# An antibody Fv against the helical face of a TetR family regulator

A tryptophan near the N terminus offers its broad indole ring at one edge of this site, among helices that mix hydrophobic side chains with glutamates. The target is a TetR family transcriptional regulator from Streptosporangiaceae, and the binder is an antibody Fv. All structures and all shifts in binding described here come from computation, and none has been checked by experiment.

Target sequence: MVEDHDPLAWLGALLMTAYEVLGKLMGRLPVPISLPIPEGPDGPDAVEAITRARAALRDQPMDDITRSMIDRMCLEWLTVLDLGAMVRLAGAEEWRLEAMSYGINRCFALAEVVGPRLEE

Starting design: VH: EVQLQQSGPELVKPGASVKISCKTSGYTFTDYVMYWVKQSLGKSLEWIGGNYIEVNAPTYKQFFKGKATLTVDKSSSTAYMELRSLTSEDSAVYYCARNSPNFPRVLVFWGQGTSVTVSS VL: DIVMTQSQKFMSTSVGDRVSVTCKSSQNVRLLLAWYQQKPGQSPKALIYSISYRFSGVPDHFTGSGSGTDFTLTISNVQSADLAEYFCQQGLSVPFTFGGGTKLEIK

Computed backbone of the complex, before any changes:
């Protein structure tokens, strides 16, 4: 089933896809980190899940560069989520939607770099 | 206006190397992922690899590890792909392509292609 | 690697017809499914992103549909300018992979 184009709905779906990609990478760490998928309004809080994952990331036995790229993915994701909340509260300013797009793109771009590094 | 201008056709002998350039303009070179794609005559498109230019840590499809090397010159906003130890199987048109923030992991902007012909 | 299959390599049609180009993925690719058009001697051109959304400048007689693993590009009221090869592509998993292509020809 295909939905009409709504920039915020599309960016939200893309953000959740980025969350799933991040979760797969977290599961491939030397000490795997579980990143539960938020489901529905009563599902796990994604902000709390990412915050806990970031804390566990600091203790990973891995090189600092790869660790920092994963941490940057987490921060980009959280920043995009906040921008989306501001779109809901303050309106869909074009620059906010564009900033969300760039942040999501950076998440995906970082994932492409990190993935191979976790495979050695 | 985004433009990706590739170097001209190459006719080379087996065992040689070739370096294809992709000169970019109309955007901030380091903000995006540059992808490379192979198209052999009568065959589909094959993703070779990508480079998130800011990080400059290229990734490759397994088959192309050791065959292709992706590099960049940030000062001239130019991406390069070197193909080494060429055989007739490497004869193809090669494209550089860039993603877009709104359409991550879609090859939105394409170079015109560079024909490489390997003949004995 | 995620395998993208376009079961028809060639499709013959007439101007004004409706055709459907199919694509099947070996795994669920979420929203990261795109379609490309490639005319002879040209670079591929991105046509559809996210299963069903047209890029700017793409005629509205191109319609993308599907979900999960089964996708369709529908060309209604085919025109001579639509004679091209069409490829699907998944972007969920690296390496990105393309379908084998479907060449559209006029009878």
């Amino acid at each position: 089933m295909v939905e009409d184009h709504d920039p915020l709905a599309w960016l939200g779906a893309l953000l959740m896809t980025a969350y799933e990609v991040l979760g797969k990478l977290m599961g491939r760490l030397p000490v795997p980190i579980s990143l539960p998928i938020p489901e529905g309004p009563d599902g796990p809080d994604a902000v709390e899940a990412i915050t806990r994952a970031r804390a566990a990331l600091r203790d990973q036995p891995m090189d600092d560069i790869t660790r920092s790229m994963i941490d940057r993915m987490c921060l980009e994701w959280l920043t995009v989520l906040d921008l989306g909340a501001m779109v809901r509260l303050a309106g869909a300013e074009e620059w906010r939607l564009e900033a969300m797009s760039y942040g999501i793109n950076r998440c995906f771009a970082l994932a492409e770099v990190v993935g191979p590094r976790l495979e050695e | 206006e985004v433009q990706l201008q590739q170097s001209g056709p190459e006719l080379v002998k087996p065992g040689a190397s070739v370096k294809i350039s992709c000169k970019t303009s109309g955007y901030t070179f380091t903000d995006y992922v540059m992808y490379w794609v192979k198209q052999s005559l009568g065959k589909s498109l094959e993703w070779i690899g990508g480079n998130y230019i800011e990080v400059n840590a290229p990734t490759y499809k397994q088959f192309f590890k050791g065959k292709a090397t992706l590099t960049v010159d940030k000062s001239s906003s130019t991406a390069y792909m070197e193909l080494r130890s060429l055989t007739s199987e490497d004869s193809a048109v090669y494209y550089c392509a860039r993603n877009s923030p709104n359409f991550p992991r879609v090859l939105v902007f394409w170079g015109q292609g560079t024909s490489v012909t390997v003949s004995s | 690697d995620i395998v993208m299959t376009q079961s028809q390599k060639f499709m013959s049609t007439s101007v004004g017809d409706r055709v459907s180009v199919t694509c099947k993925s070996s795994q669920n690719v979420r929203l990261l499914l795109a379609w490309y058009q490639q005319k002879p001697g040209q670079s591929p051109k991105a046509l559809i992103y996210s299963i069903s959304y047209r890029f700017s400048g793409v005629p509205d007689h191109f319609t993308g549909s599907g979900s999960g693993t089964d996708f369709t590009l529908t060309i209604s009221n085919v025109q001579s300018a639509d004679l091209a090869e069409y490829f699907c592509q998944q972007g969920l998993s690296v390496p990105f992979t393309f379908g084998g292509g479907t060449k559209l020809e006029i009878k």

Numbering runs sequentially along each chain, without an antibody numbering scheme. Binder residues are marked VH or VL, and unmarked residues belong to the target.

## CDR-H2 and the light-chain loops

Design 1 combines VH Tyr52His, VL Ser50Glu and VL Val94Pro. At the start, VH Tyr52 lies against Ala109, Leu110 and Val113, VL Ser50 against Trp10, and VL Val94 against Glu112. Predicted binding is far weaker. The model finds no reliable placement for the Fv, so there are no new contacts to read. A smaller, more polar ring on a hydrophobic patch could be costly, as could a charge beside Trp10, but the effects cannot be separated.

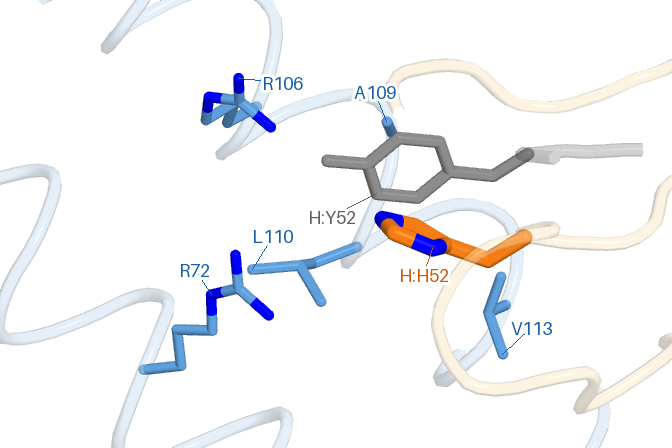
VH Tyr52His near Ala109, Leu110 and Val113, with the old side chain in gray, the new one in orange and target residues in blue. In every panel, a dashed line is a polar contact in that particular model; the discussion ignores those that don't recur across predictions.

Design 2 applies VH Tyr52Ile, VH Pro104Glu and VL Leu31Phe to the starting design. The tyrosine covers the same patch, the proline rests on Leu14 and Phe108, and the leucine touches Ala13. This combination underperforms the start by a wide margin in silico, again without a dependable pose. Burying a carboxylate between hydrophobic residues is one plausible cause, and losing the tyrosine ring is another.

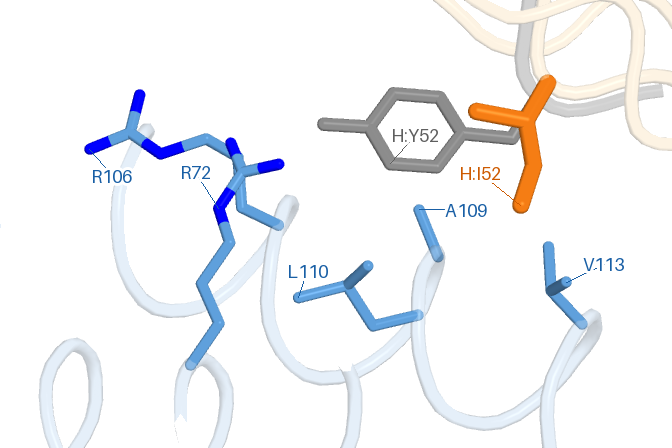
VH Tyr52Ile overlaid on the earlier design's pose, near Ala109, Leu110 and Val113.

Design 3 makes only VL Leu31Tyr, replacing the leucine that meets Ala13. Predicted binding is essentially unchanged, and the starting design stays in place. The tyrosine leaves Ala13 and just grazes Thr17, which suggests that the original contact contributes little.

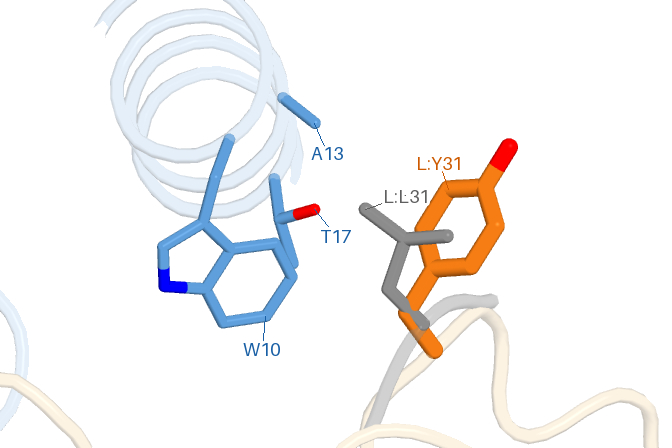
VL Leu31Tyr with Trp10, Ala13 and Thr17.

## CDR-H3 and the helix around Asn105

Design 4 introduces VH Pro104Ile, where the proline sits on Leu14 and Phe108. It outperforms the start in silico and becomes the best design so far. The isoleucine keeps both partners and also reaches Ser101 and Asn105. The VH Pro101 backbone gains a hydrogen bond to Ser101, and VL Ser50 gains one to Trp10, while contacts with Ala109, Val113 and Pro116 loosen. A branched hydrophobic side chain probably fills the space between the helices better than the compact proline ring.

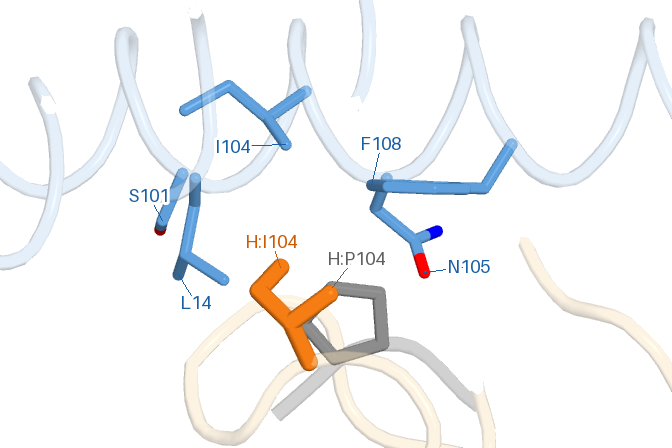
VH Pro104Ile among the target's Leu14, Ser101, Ile104, Asn105 and Phe108.

Design 5 adds VH Phe103Tyr, at a residue with no lasting contact with the target. Predicted binding is stronger, so this mutation is carried forward too. The tyrosine makes no stable contact either. Elsewhere, VH Tyr52 returns to Val113 and VH Asn102 loses its hydrogen bond to Ser101. These contacts do not explain the gain.

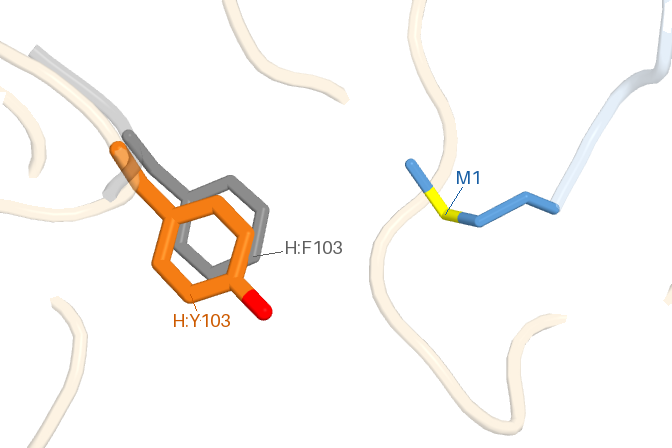
VH Phe103Tyr with the target's Met1.

Design 6 brings in VH Ser100Arg, replacing a serine that only brushes Asn105. It underperforms the best design so far in silico and is dropped. The arginine finds no consistent partner. VH Val33 regains Ala109, but the VH Pro101 backbone loses its bond to Ser101, and VH Ile104 slips off Asn105. The long cationic side chain may disturb the loop that positions them.

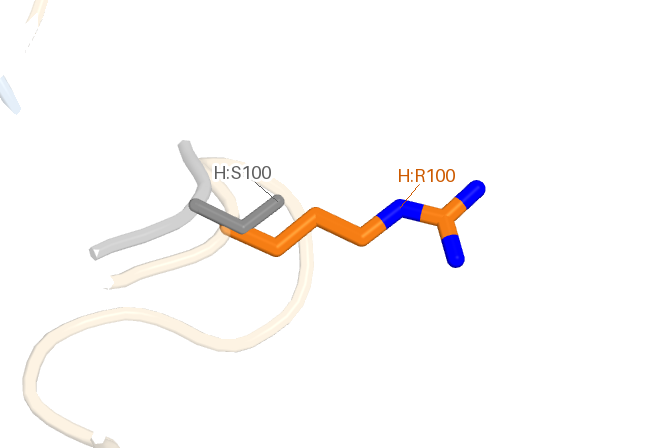
VH Ser100Arg, with no target residue near enough to draw.

Design 7 joins VH Tyr35Gln, VH Pro101Leu and VL Leu32Lys. VH Tyr35 both contacts Glu112 and hydrogen-bonds to it. VH Pro101 lies on Tyr102 and Asn105, with its backbone bonded to Ser101, and VL Leu32 covers Leu14 and Phe108. Predicted binding is much weaker, and the set is discarded.

The glutamine keeps the bond to Glu112 but not the packing, and the new leucine stays on the helix without the backbone bond. The lysine leaves both hydrophobic partners and scarcely reaches Thr17. A charge seems poorly suited to that nonpolar spot, though any of these mutations may contribute to the loss.

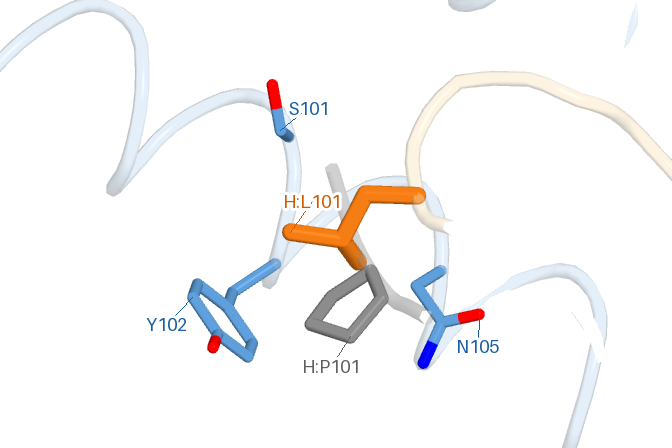
VH Pro101Leu against the target's Ser101, Tyr102 and Asn105.

Design 8 carries VH Asn99Ile, VH Val106Thr and VL Phe55Leu. The asparagine hydrogen-bonds to Asn105, while the other residues have no regular contact with the target. In silico it outperforms the best design so far, and all three mutations are kept.

VH Ile99 now rests against Asn105, and the other new side chains remain off the target. VH Ala57 picks up Val113, while VH Ile104 lets go of Asn105 and Phe108. The old hydrogen bond appears dispensable in this setting, but no single mutation can be credited.

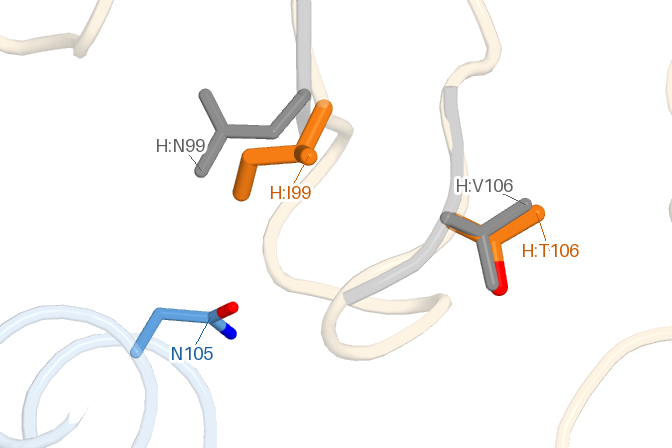
VH Asn99Ile and VH Val106Thr with Asn105.

## The loops around Glu112

Design 9 combines VH Pro58Ile, VH Ser100Asp and VL Phe96Ser. Neither VH residue holds a contact at this stage, and the phenylalanine only skims Glu112. Stronger binding is predicted, making this the best design so far.

None of the new side chains settles on the target. However, VH Tyr52 trades Leu110 for packing and a hydrogen bond with Glu112, VH Tyr32 closes onto Tyr102, and VH Ile99 leaves Asn105. The benefit is probably indirect, perhaps through loop shape or extra room near Glu112, and it belongs to the set as a whole.

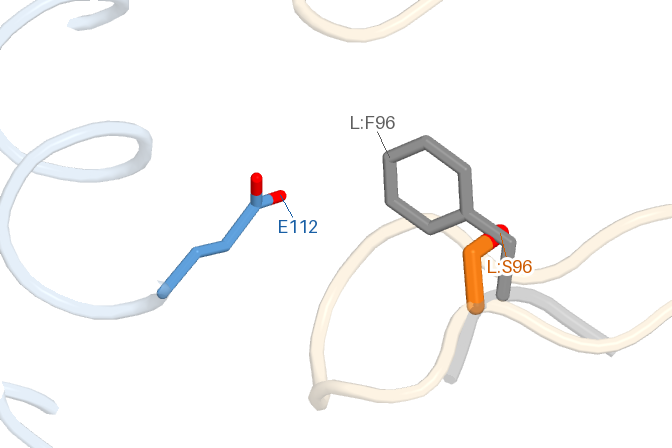
VL Phe96Ser near Glu112.

## Trp10, Glu98 and Glu20

Design 10 makes VL Ser50Asp, where the serine touches Trp10 and hydrogen-bonds to it. Predicted binding is weaker, so the serine stays. The aspartate keeps both interactions and adds Leu14, but across the interface VH Tyr52 loses Glu112 and returns to Leu110, and VH Tyr32 loses its packing on Tyr102. Stripping water from a carboxylate beside nonpolar residues may cost more than the added contact provides. That would also fit the glutamate in design 1, although it was not tested alone.

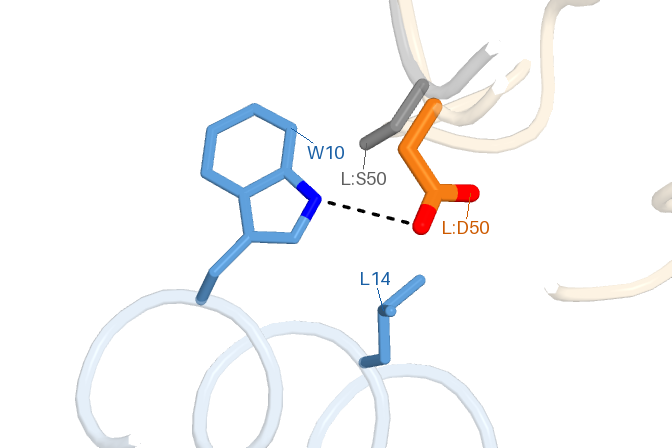
VL Ser50Asp with Trp10 and Leu14.

Design 11 has VH Asn102Ser, shortening a residue that leans on Glu98. It performs about as well as the best design so far in silico and is not adopted. The serine makes only glancing contact with Trp10, Glu98, Ser101 and Tyr102. The VH Pro101 backbone bonds to Ser101 and VH Thr59 meets Pro116, while VH Tyr35 loses its packing on Glu112. These small shifts may cancel out.

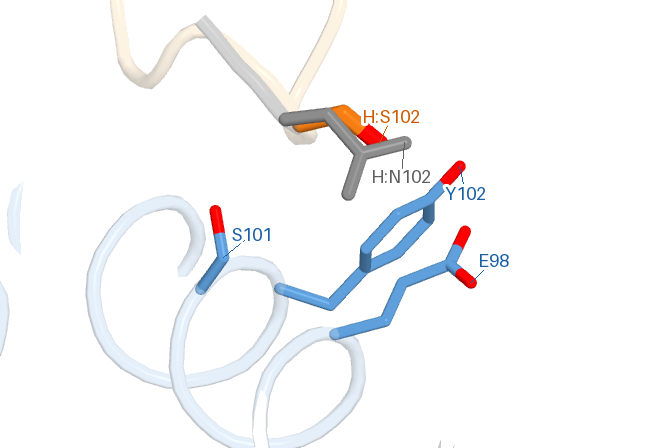
VH Asn102Ser near the target's Glu98, Ser101 and Tyr102.

Design 12 reverses a charge with VL Arg30Glu. The arginine lies on Thr17 and forms a salt bridge with Glu20. Predicted binding hardly moves, and the arginine is retained. The glutamate still meets Thr17, now with its negative charge close to Glu20. Water probably screens charges at this edge, leaving the salt bridge worth little.

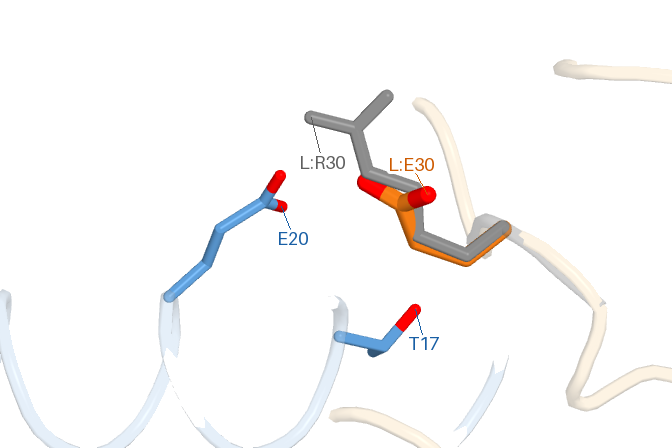
VL Arg30Glu with Thr17 and Glu20.

Design 13 uses VL Ser50Thr, again changing the serine that touches and bonds to Trp10. The result in silico is level with the best design so far, which stands. Threonine preserves both interactions and reaches Leu14, while VL Leu32 loses its contact there. Since aspartate makes the same contacts, the neutral side chain is the likely reason threonine is tolerated.

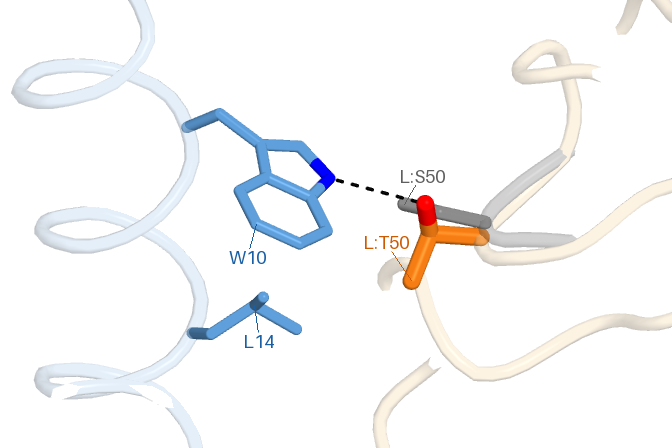
VL Ser50Thr with Trp10 and Leu14.

Design 14 places VL Arg30Tyr at the arginine that meets Thr17 and pairs with Glu20. Predicted binding is about the same, and the mutation is not carried forward. The tyrosine lies against both residues and hydrogen-bonds to Glu20. With positive, negative and aromatic side chains all faring alike, this position appears permissive.

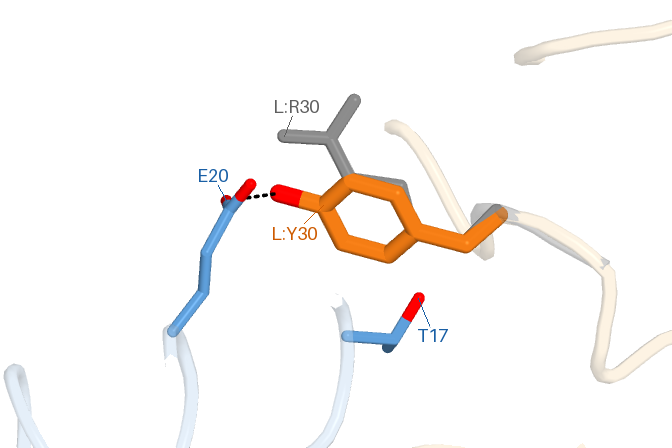
VL Arg30Tyr with Thr17 and Glu20.

## The whole interface

Design 9 is the best overall, with a confidently modelled interface and far stronger predicted binding than the start. It carries VH Pro58Ile, Asn99Ile, Ser100Asp, Phe103Tyr, Pro104Ile and Val106Thr, together with VL Phe55Leu and Phe96Ser.

Final design: VH: EVQLQQSGPELVKPGASVKISCKTSGYTFTDYVMYWVKQSLGKSLEWIGGNYIEVNAITYKQFFKGKATLTVDKSSSTAYMELRSLTSEDSAVYYCARIDPNYIRTLVFWGQGTSVTVSS VL: DIVMTQSQKFMSTSVGDRVSVTCKSSQNVRLLLAWYQQKPGQSPKALIYSISYRLSGVPDHFTGSGSGTDFTLTISNVQSADLAEYFCQQGLSVPSTFGGGTKLEIK

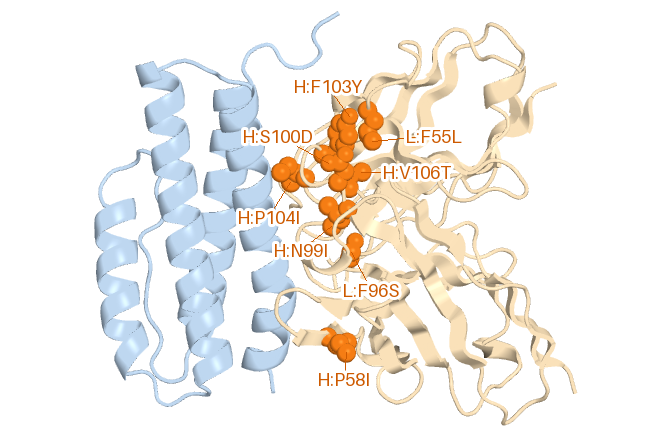
The final complex, with the target in pale blue, the binder in pale orange and side chains that differ from the start as orange spheres.

The predictions favor a hydrophobic core with polar contacts around it. Isoleucine at VH 104 fits against the target's Trp10, Leu14, Ser101 and Ile104, and leucine at VL 32 covers Leu14 and Phe108. Glu112 takes hydrogen bonds from VH Tyr35 and VH Tyr52, plus a salt bridge from VH Arg105, which is never varied. VH Tyr52 also covers Ala109 and Val113, while VH Pro101 and VH Tyr32 meet Tyr102. Trp10 is best served by a small neutral hydroxyl side chain at VL 50, flanked by VL Tyr49 and VL Tyr53.

VL 30, VL 31 and VH 102 tolerate the single mutations tried, and positions without direct contacts, such as VH 103, can still matter. The predictions argue against aspartate at VL 50 and arginine at VH 100. On the less certain evidence of combined mutations, they also argue against replacing VH Tyr35, VH Tyr52 or VH Pro101, and against placing a charge at VH 104 or VL 32.